Nanobody variants against a DUF3168 domain-containing protein

The binder, a nanobody, covers a patch of strands and adjoining loops on a DUF3168 domain-containing protein from Clostridium. This surface mixes aliphatic and aromatic side chains with polar and charged ones.

Target sequence: MIPFLIELTKEFKKVCKESYLEINTSEKVIYPYLTFSYSSEILENKREGFYIEVDIFDSCGADTLKLEQLTEDIRQHFLKSSILTEKVLLQFKVGSRRMIPTTNKHIKRRWLQLYCKVDWRE

Starting binder sequence: QLQLVESGGGLVQAGGSLRLSCTASGSTYFMGWFRQGPGKEREFVAVINWSSGRTRYVDSVKGRFTISRDNAKNTLYLQMNSLKSEDTAVYYCAALGGRYILSFDYWGKGTRVTVSS

The two are predicted to dock like this:
Amino acid sequence: MIPFLIELTKEFKKVCKESYLEINTSEKVIYPYLTFSYSSEILENKREGFYIEVDIFDSCGADTLKLEQLTEDIRQHFLKSSILTEKVLLQFKVGSRRMIPTTNKHIKRRWLQLYCKVDWRE
Amino acid sequence: QLQLVESGGGLVQAGGSLRLSCTASGSTYFMGWFRQGPGKEREFVAVINWSSGRTRYVDSVKGRFTISRDNAKNTLYLQMNSLKSEDTAVYYCAALGGRYILSFDYWGKGTRVTVSS
């Protein structure tokens, strides 16, 4: 588990400096930021699959072009990505994306689903 | 509209223990602790996912501090053990503002912790 989260966090930070597990824990919120969460499933042969939900937030008005571009940059970063370390092999797929309303009209939110198949190395 | 009231701060000798409490006026999905030491910016200390109980900590307090909750009382706790002089700070309770904005929007007024050597 820990090696997966370490590598996943590194990958998110390559495309968005403000990347956080579940909730933005900075004292002063810097836009844009993303949060990610996961759930797991057991696969045959002791492999694991992780469904990863990514939320991307930006402080913008009606012009969401930069937010759409960031969401696409994140999507492209993980499209067909694989990461091999001494402890894990990670293979990513990209799923759905959508717009999600927020409680603050000045903050726009996009949602992206990833899937990561994990092969644990000895 | 969500109100947070901290308590439990005080003066304690290094190596000692102290438990902070924060009572919330209503339900939320995430609560946490931040602190601001003398001449420093406020920093993250710990967070708990209210429904799952999952916790995270800043590295400098891991193994010494424990965040916990009492759902029936809407109360958040921070158990601080093996206190060091660098833990001296005003400790702030924080909570998520809404389920669709995943950042902290509500803050208490803080409770002061002083660790003497």
């Amino acid at each position: 588990m820990i090696p997966f989260l370490i590598e996943l966090t590194k990958e998110f930070k390559k495309v968005c400096k403000e990347s956080y597990l579940e909730i933005n824990t900075s004292e002063k919120v810097i836009y844009p930021y993303l949060t990610f969460s996961y759930s797991s499933e057991i696969l045959e042969n002791k492999r694991e699959g992780f469904y990863i939900e990514v939320d991307i937030f930006d402080s913008c008005g009606a012009d969401t072009l930069k937010l759409e571009q960031l969401t696409e940059d994140i999507r492209q970063h993980f499209l067909k990505s694989s990461i091999l370390t001494e402890k894990v092999l990670l293979q990513f797929k990209v799923g759905s994306r959508r717009m999600i309303p927020t409680t603050n009209k000045h903050i726009k939110r996009r949602w992206l689903q990833l899937y990561c198949k994990v092969d644990w190395r000895e | 509209q969500l109100q947070l009231v901290e308590s439990g701060g005080g003066l304690v000798q290094a190596g000692g223990s102290l438990r902070l409490s924060c009572t919330a006026s209503g339900s939320t999905y995430f609560m946490g602790w931040f602190r601001q030491g003398p001449g420093k910016e406020r920093e993250f200390v710990a967070v708990i996912n209210w429904s799952s109980g999952r916790t995270r900590y800043v590295d400098s307090v891991k193994g010494r501090f424990t965040i916990s909750r009492d759902n029936a009382k809407n109360t958040l706790y921070l158990q601080m053990n093996s206190l060091k002089s660098e833990d001296t700070a005003v400790y702030y309770c924080a909570a998520l503002g809404g389920r669709y904005i995943l950042s902290f929007d509500y803050w208490g007024k803080g409770t002061r912790v002083t660790v003497s050597s």

All structures and effects on binding described here are computed, not measured. Residues are numbered sequentially along each chain, not by an antibody scheme. Each candidate carries one or more swaps in the binder and is compared with the incumbent, the best design so far, from which it is made.

The first candidate is Phe30Tyr, at a ring that rests against target loop residues Glu22 and Ile23. In our computational screen, the swap is predicted to weaken binding, and the starting design stays. No reliable pose emerges, so the cause is uncertain, although the added hydroxyl may be hard to accommodate.

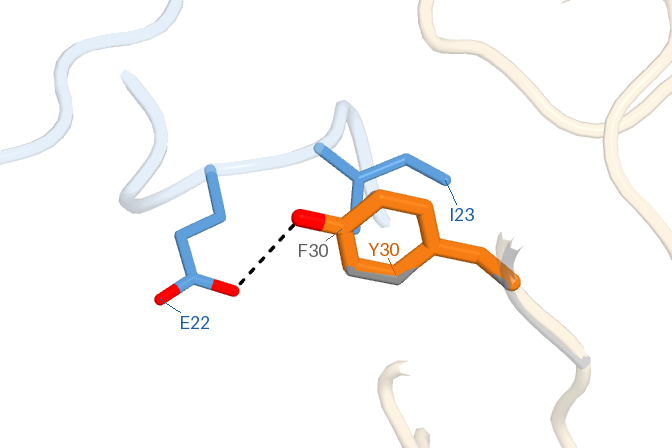
Phe30Tyr beside target Glu22 and Ile23, with the old side chain gray, the new one orange and target residues blue. Here and below, any dashes link polar atoms that lie close in one sampled model; the text counts only contacts that most of the models share.

The next candidate combines Phe30Trp, Arg56Phe, Ile101Val and Ser103Met. Besides changing the same ring, it replaces binder Arg56, which lies against target Leu21 and hydrogen-bonds to the target backbone at Leu21 and Ile23. Binder Ile101 and Ser103 only graze the surface. Scored against the incumbent, its predicted binding is far worse, and it is dropped. Its placement is uncertain and no swap can be singled out, though phenylalanine cannot supply the arginine's hydrogen bonds.

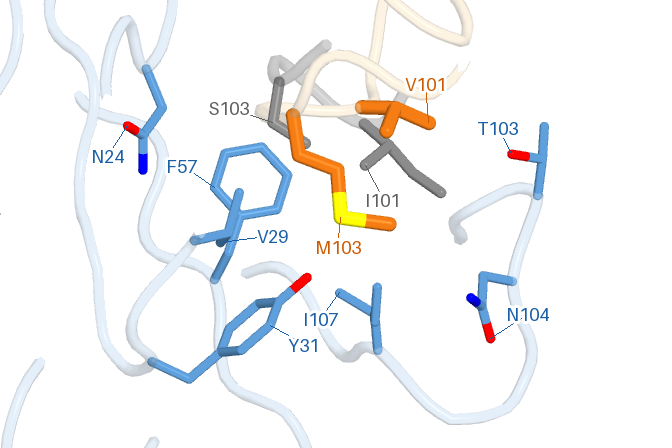
Ile101Val and Ser103Met overlaid on the earlier pose, near target Asn24, Val29, Phe57 and Ile107.

Arg54Tyr with Ile101Val replaces an arginine that forms a salt bridge with target Glu22, along with the lightly engaged isoleucine. This variant shows much poorer modelled binding and is not kept. There is no dependable structure, but losing the charge pair is a plausible contributor.

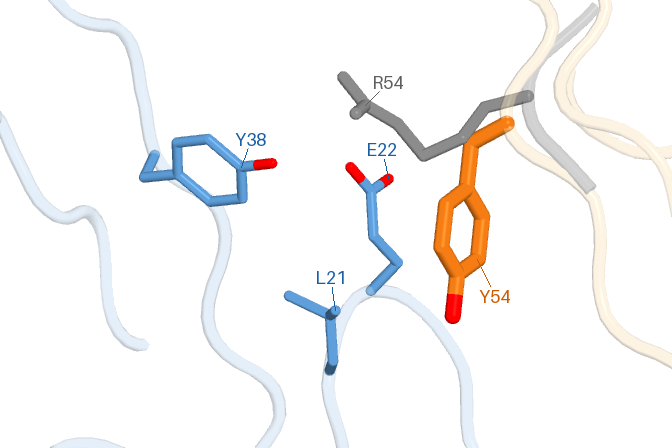
Arg54Tyr with target Leu21, Glu22 and Tyr38.

Phe104Gln puts an amide in place of a ring that sits on target Ile23 and Thr25. The swap is predicted to weaken binding greatly, leaving the incumbent in place. The complex is not modelled with confidence, but the result suggests that this part of the loop prefers a nonpolar partner.

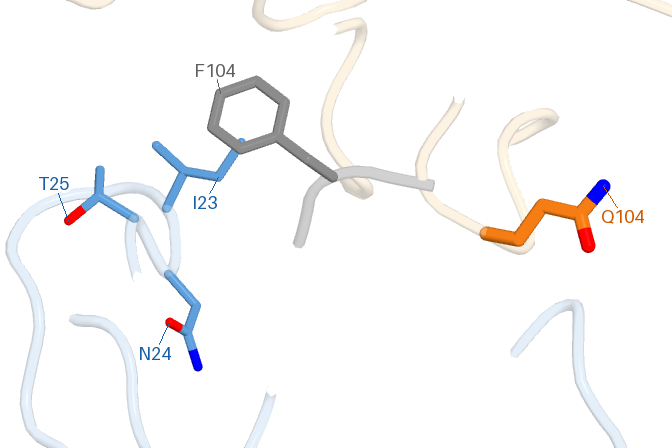
Phe104Gln overlaid on the earlier pose, with target Ile23, Asn24 and Thr25.

Leu96Asp, Tyr100Phe, Ser103Lys and Phe104Leu come together in the binder's third hypervariable loop. Beforehand, Leu96 contacts target Ile23, Tyr100 contacts target Thr102 and bonds through its backbone to target Arg109, Ser103 skims the surface, and Phe104 covers target Ile23 and Thr25. Against the incumbent, computed binding is judged better, and all four swaps are carried forward. Binder Lys103 now lies along target Asn24 and Val29, while Leu104 keeps the old packing and adds a backbone-to-backbone hydrogen bond with target Asn24. Binder Phe100 extends its contacts to target Thr103, the unchanged Leu102 reaches target Asp55, and Asp96 only brushes target Ile23. The loop probably seats more closely, though this candidate alone cannot apportion the credit.

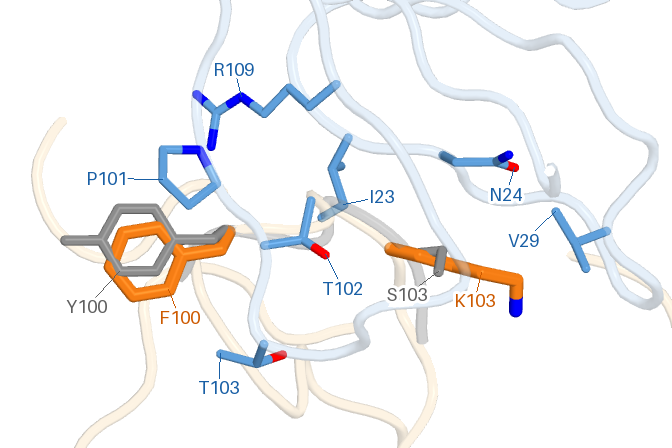
Tyr100Phe and Ser103Lys with target Asn24, Val29, Thr102, Thr103 and Arg109.

Phe30Leu exchanges the ring against target Glu22 and Ile23 for a smaller, branched side chain. The variant shows far poorer predicted binding and is set aside. It yields no trustworthy pose, but hydrophobicity alone seems insufficient here, and the flat shape of phenylalanine may matter.

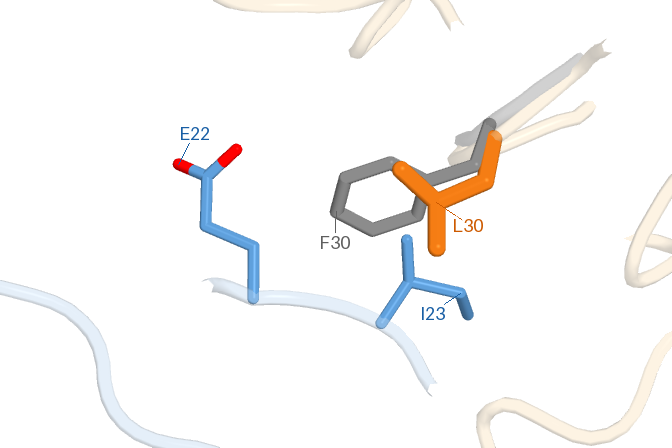
Phe30Leu overlaid on the earlier pose, beside target Glu22 and Ile23.

Leu102His and Leu104Met alter residues whose backbones both pair with that of target Asn24. Binder Leu102 also rests on target strand residues Thr35, Asp55 and Phe57, and Leu104 on target Ile23 and Thr25. The pair is predicted to weaken binding sharply and is not retained. Without a reliable structure, the contacts cannot explain the loss.

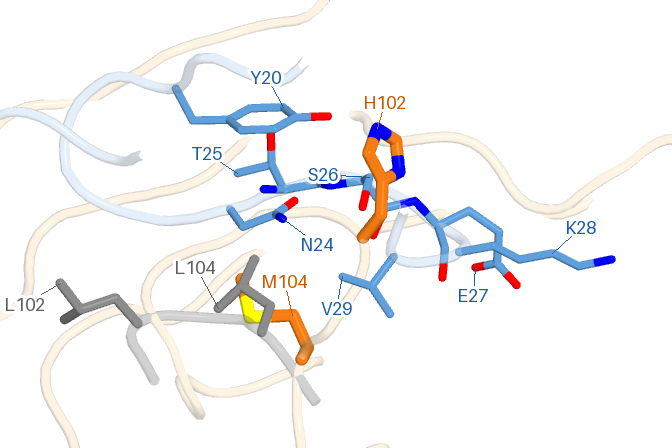
Leu102His and Leu104Met overlaid on the earlier pose, with target Tyr20 and Asn24 through Val29.

Val47Asn changes a framework residue that makes only glancing contact with target Ile23 and Thr25. Compared with the incumbent, its modelled binding is far worse, so valine stays. The pose is uncertain, and such light contact hardly accounts for the effect. A polar amide might disturb the nonpolar surroundings of the target loop, or the nanobody's own packing.

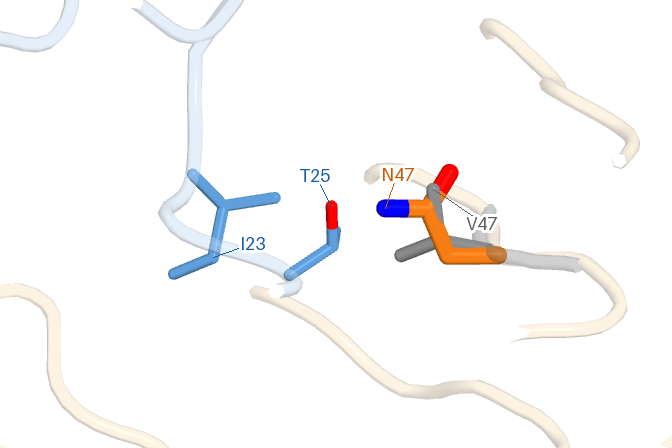
Val47Asn overlaid on the earlier pose, near target Ile23 and Thr25.

Phe100Gln with Leu102Val removes the ring lying on target Thr102 and Thr103 and shortens the side chain reaching target Thr35, Asp55 and Phe57. The candidate shows much poorer computed binding and is discarded. It cannot be placed confidently, and reduced packing at either site could be responsible.

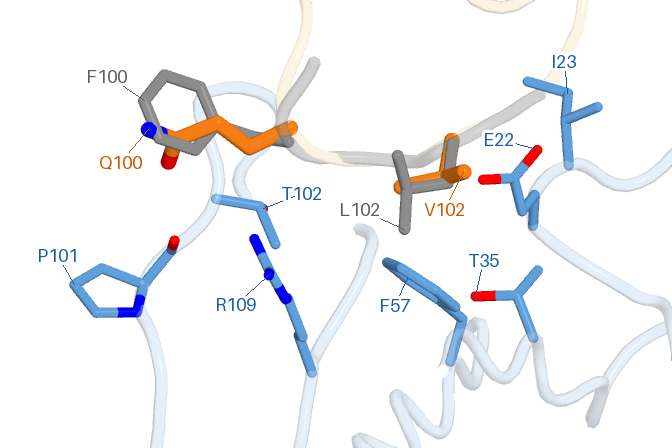
Leu102Val and Phe100Gln with target Thr35, Phe57, Thr102 and Arg109.

Leu102Lys changes only the leucine that lies over target Thr35, Asp55 and Phe57. The screen predicts stronger binding, and this candidate becomes the incumbent. The lysine keeps the backbone bond with target Asn24 and the packing on Thr35 and Phe57, and it forms a salt bridge with Asp55. Its hydrocarbon stem apparently stands in for leucine, while the new charge pair seems to outweigh repulsion from nearby target Arg109.

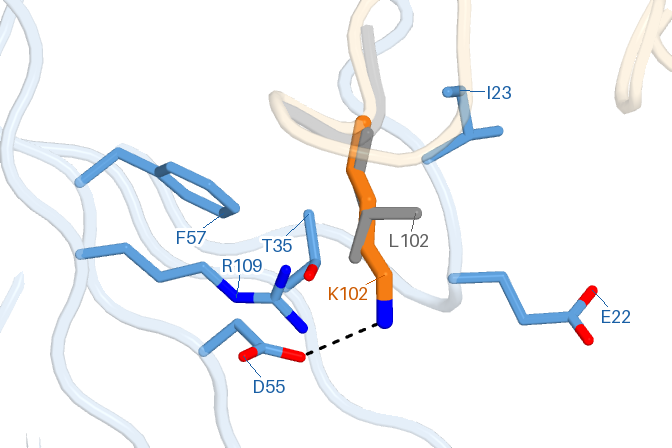
Leu102Lys with target Thr35, Asp55, Phe57 and Arg109.

Phe100Tyr adds a hydroxyl to a ring that, in this incumbent, rests on target Thr103. Its predicted binding is judged about equivalent, and the incumbent is unchanged. Tyrosine makes the same contact, suggesting that the hydroxyl contributes little in this setting.

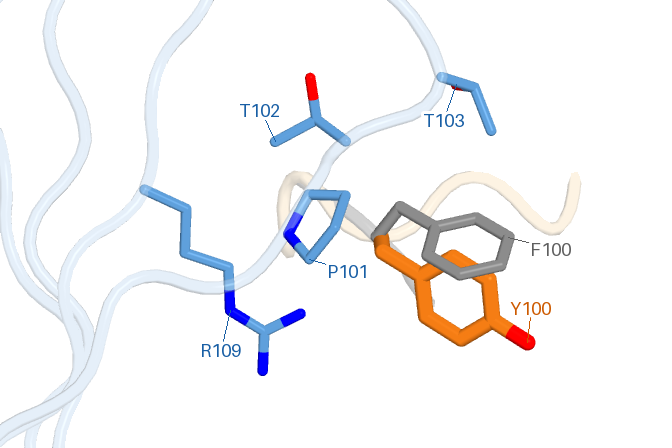
Phe100Tyr with target Pro101, Thr102, Thr103 and Arg109.

Another candidate joins Asn49Arg, Asp96Asn, Ile101Leu and Leu104Gly. In the incumbent, Asn49 hydrogen-bonds to target Glu22, Asp96 grazes target Ile23, and Ile101 contacts target Ile107 while its backbone bonds to target Tyr33. Binder Leu104 holds the target loop from Ile23 to Thr25. The variant shows far poorer predicted binding and is dropped. No dependable pose separates the causes, but glycine removes a packing side chain and arginine may be too long for its site.

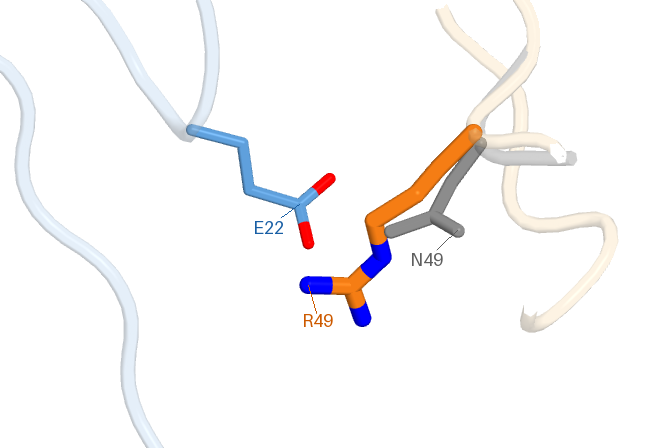
Asn49Arg overlaid on the earlier pose, beside target Glu22.

Asn49Asp, Arg56Tyr, Ile101Gly and Leu104Phe revisit three of those positions and also replace the arginine bonded to the backbone of target Leu21 and Ile23. Together they are predicted to weaken binding greatly, and none is kept. The geometry is unresolved. Possible causes include a negative charge facing target Glu22, loss of the arginine's hydrogen bonds and a more flexible binder loop.

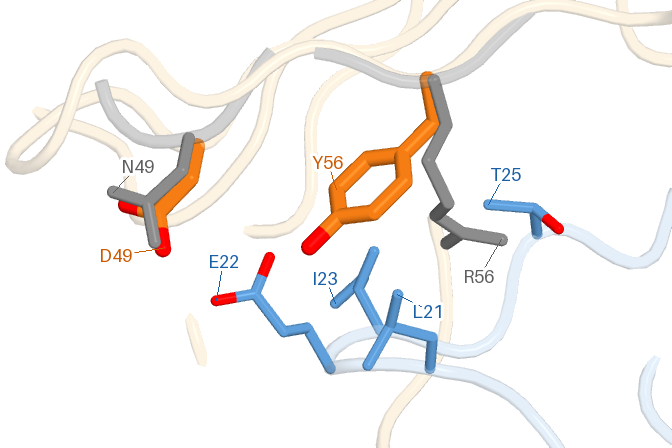
Arg56Tyr and Asn49Asp overlaid on the earlier pose, with target Leu21, Glu22, Ile23 and Thr25.

Gly98Asn with Phe100Tyr changes a glycine that has no persistent target contact and the ring on target Thr103. Scored against the incumbent, its computed binding is better, and both swaps are carried forward. Binder Asn98 hydrogen-bonds to target Thr103, while Tyr100 lies on target Thr102 and Thr103 and bonds through its backbone to target Arg109. Because Phe100Tyr alone makes little difference to the same parent, the gain probably comes from the asparagine, perhaps in concert with the tyrosine.

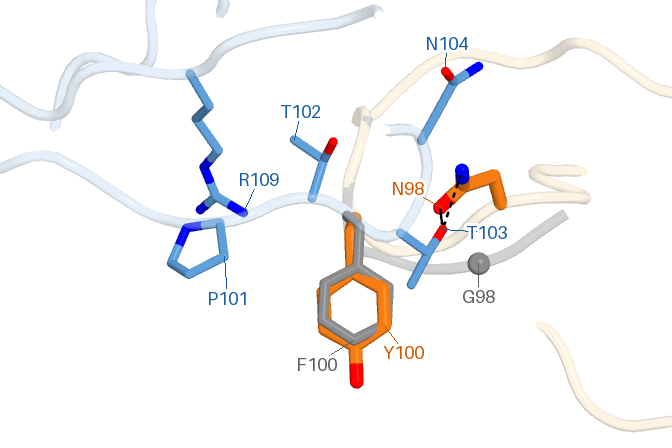
Phe100Tyr and Gly98Asn with target Thr102, Thr103, Asn104 and Arg109.

Tyr100Thr and Lys103Asn replace that ring and a lysine that runs along target Asn24 and Val29 and hydrogen-bonds to the backbone of target Ser26. The variant shows poorer modelled binding and is not adopted. Binder Thr100 trades packing on target Thr103 for hydrogen bonds to it. Binder Asn103 keeps the packing but loses the bond to target Ser26, and binder Leu104 loses its backbone bond with target Asn24. These losses appear to outweigh the new polar contacts.

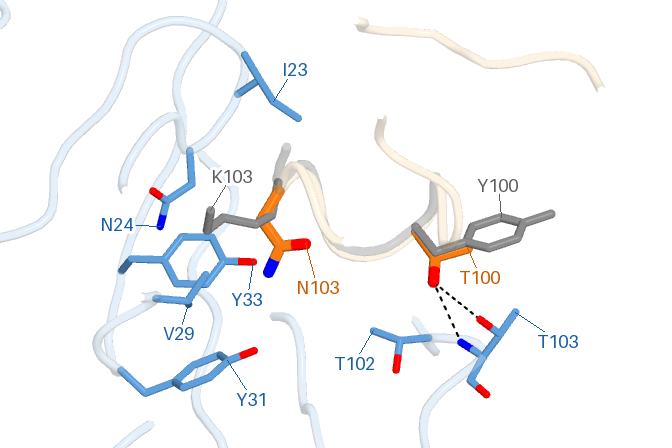
Tyr100Thr and Lys103Asn with target Asn24, Val29, Thr102 and Thr103.

Lys103Ser puts the starting residue back in place of the lysine that engages target Asn24, Ser26 and Val29. It is predicted to weaken binding, so lysine stays. Serine makes only faint contact and is probably too short to span this loop, which supports a role for Ser103Lys in the earlier combined gain.

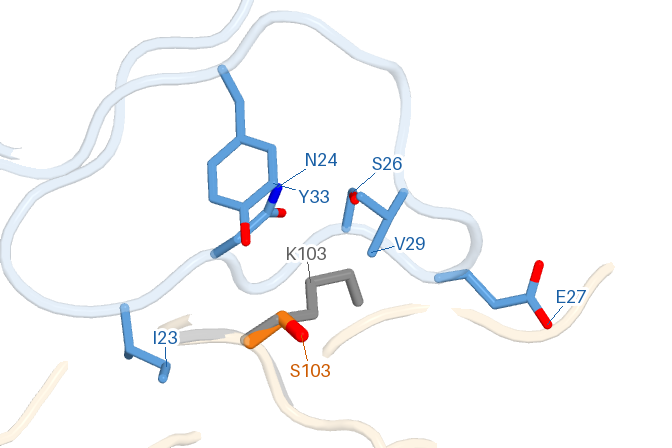
Lys103Ser with target Asn24, Ser26, Val29 and Tyr33.

Phe30His with Ile101Tyr alters the ring on target Glu22 and Ile23 and an isoleucine now nestled against target Thr102 and Ile107. Relative to the incumbent, predicted binding is judged far worse, and the pair is rejected. Binder Tyr101 gains packing on target Phe57 and Asn104 and hydrogen bonds to target Thr103 and Asn104, but His30 loses contact with target Glu22. Elsewhere, binder Asp96 settles on target Ile23, binder Asn98 loses its bond to target Thr103, and binder Lys103 gives up target Asn24 and Ser26 for a bond to Tyr31. The bulky tyrosine may gain contacts at its neighbours' expense, though the histidine could equally account for the loss.

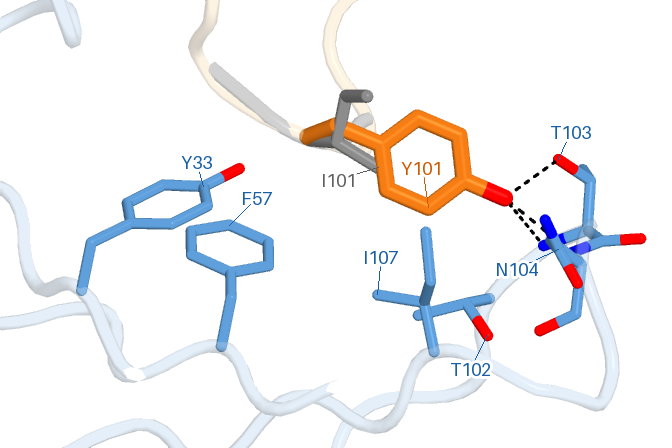
Ile101Tyr with target Tyr33, Phe57, Thr102, Thr103, Asn104 and Ile107.

The best design overall carries Leu96Asp, Gly98Asn, Leu102Lys, Ser103Lys and Phe104Leu, with position 100 back at its starting tyrosine. It is predicted to bind far better than the start, and its interface is modelled with confidence.

Final binder sequence: QLQLVESGGGLVQAGGSLRLSCTASGSTYFMGWFRQGPGKEREFVAVINWSSGRTRYVDSVKGRFTISRDNAKNTLYLQMNSLKSEDTAVYYCAADGNRYIKKLDYWGKGTRVTVSS

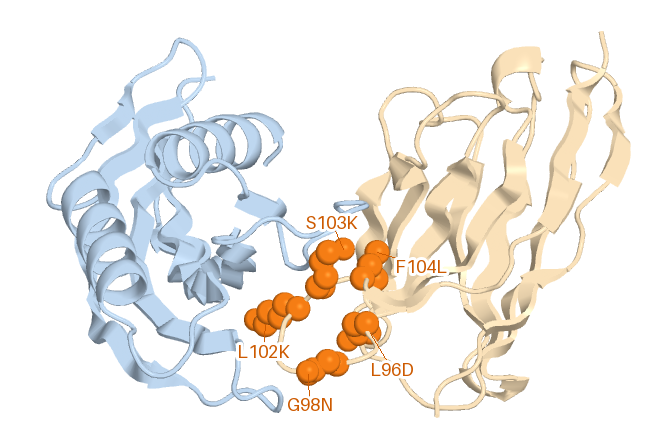
The whole final complex, with the target pale blue, the binder pale orange and side chains that differ from the start as orange spheres.

The predictions favor a binder that surrounds target Ile23 and Thr25 with nonpolar side chains, supplied here by Phe30, Phe34, Phe44, Val47 and Leu104. Polar partners border this patch: binder Asn49 and Arg54 meet target Glu22, binder Arg42 meets target Glu27, and binder Arg56 bonds to the backbone of target Leu21. Single swaps support the roles of binder positions 30, 47 and 104, whereas the others are inferred from modelled contacts or combined swaps.

In the binder's third hypervariable loop, the predictions favor backbone pairing with target Asn24 at positions 102 and 104, a lysine at 102 to reach target Asp55, and another at 103 to lie along target Asn24 and Val29. They also favor an asparagine at 98 to hydrogen-bond to target Thr103, accept phenylalanine or tyrosine at 100, and retain isoleucine at 101, which is never varied alone. They argue against replacing binder Phe30, placing polar amides at 47 or 104, and shortening Lys103. More tentatively, they disfavor removing binder Arg54 or Arg56 and gaining new contacts at the cost of those along the target's Glu22 to Val29 loop.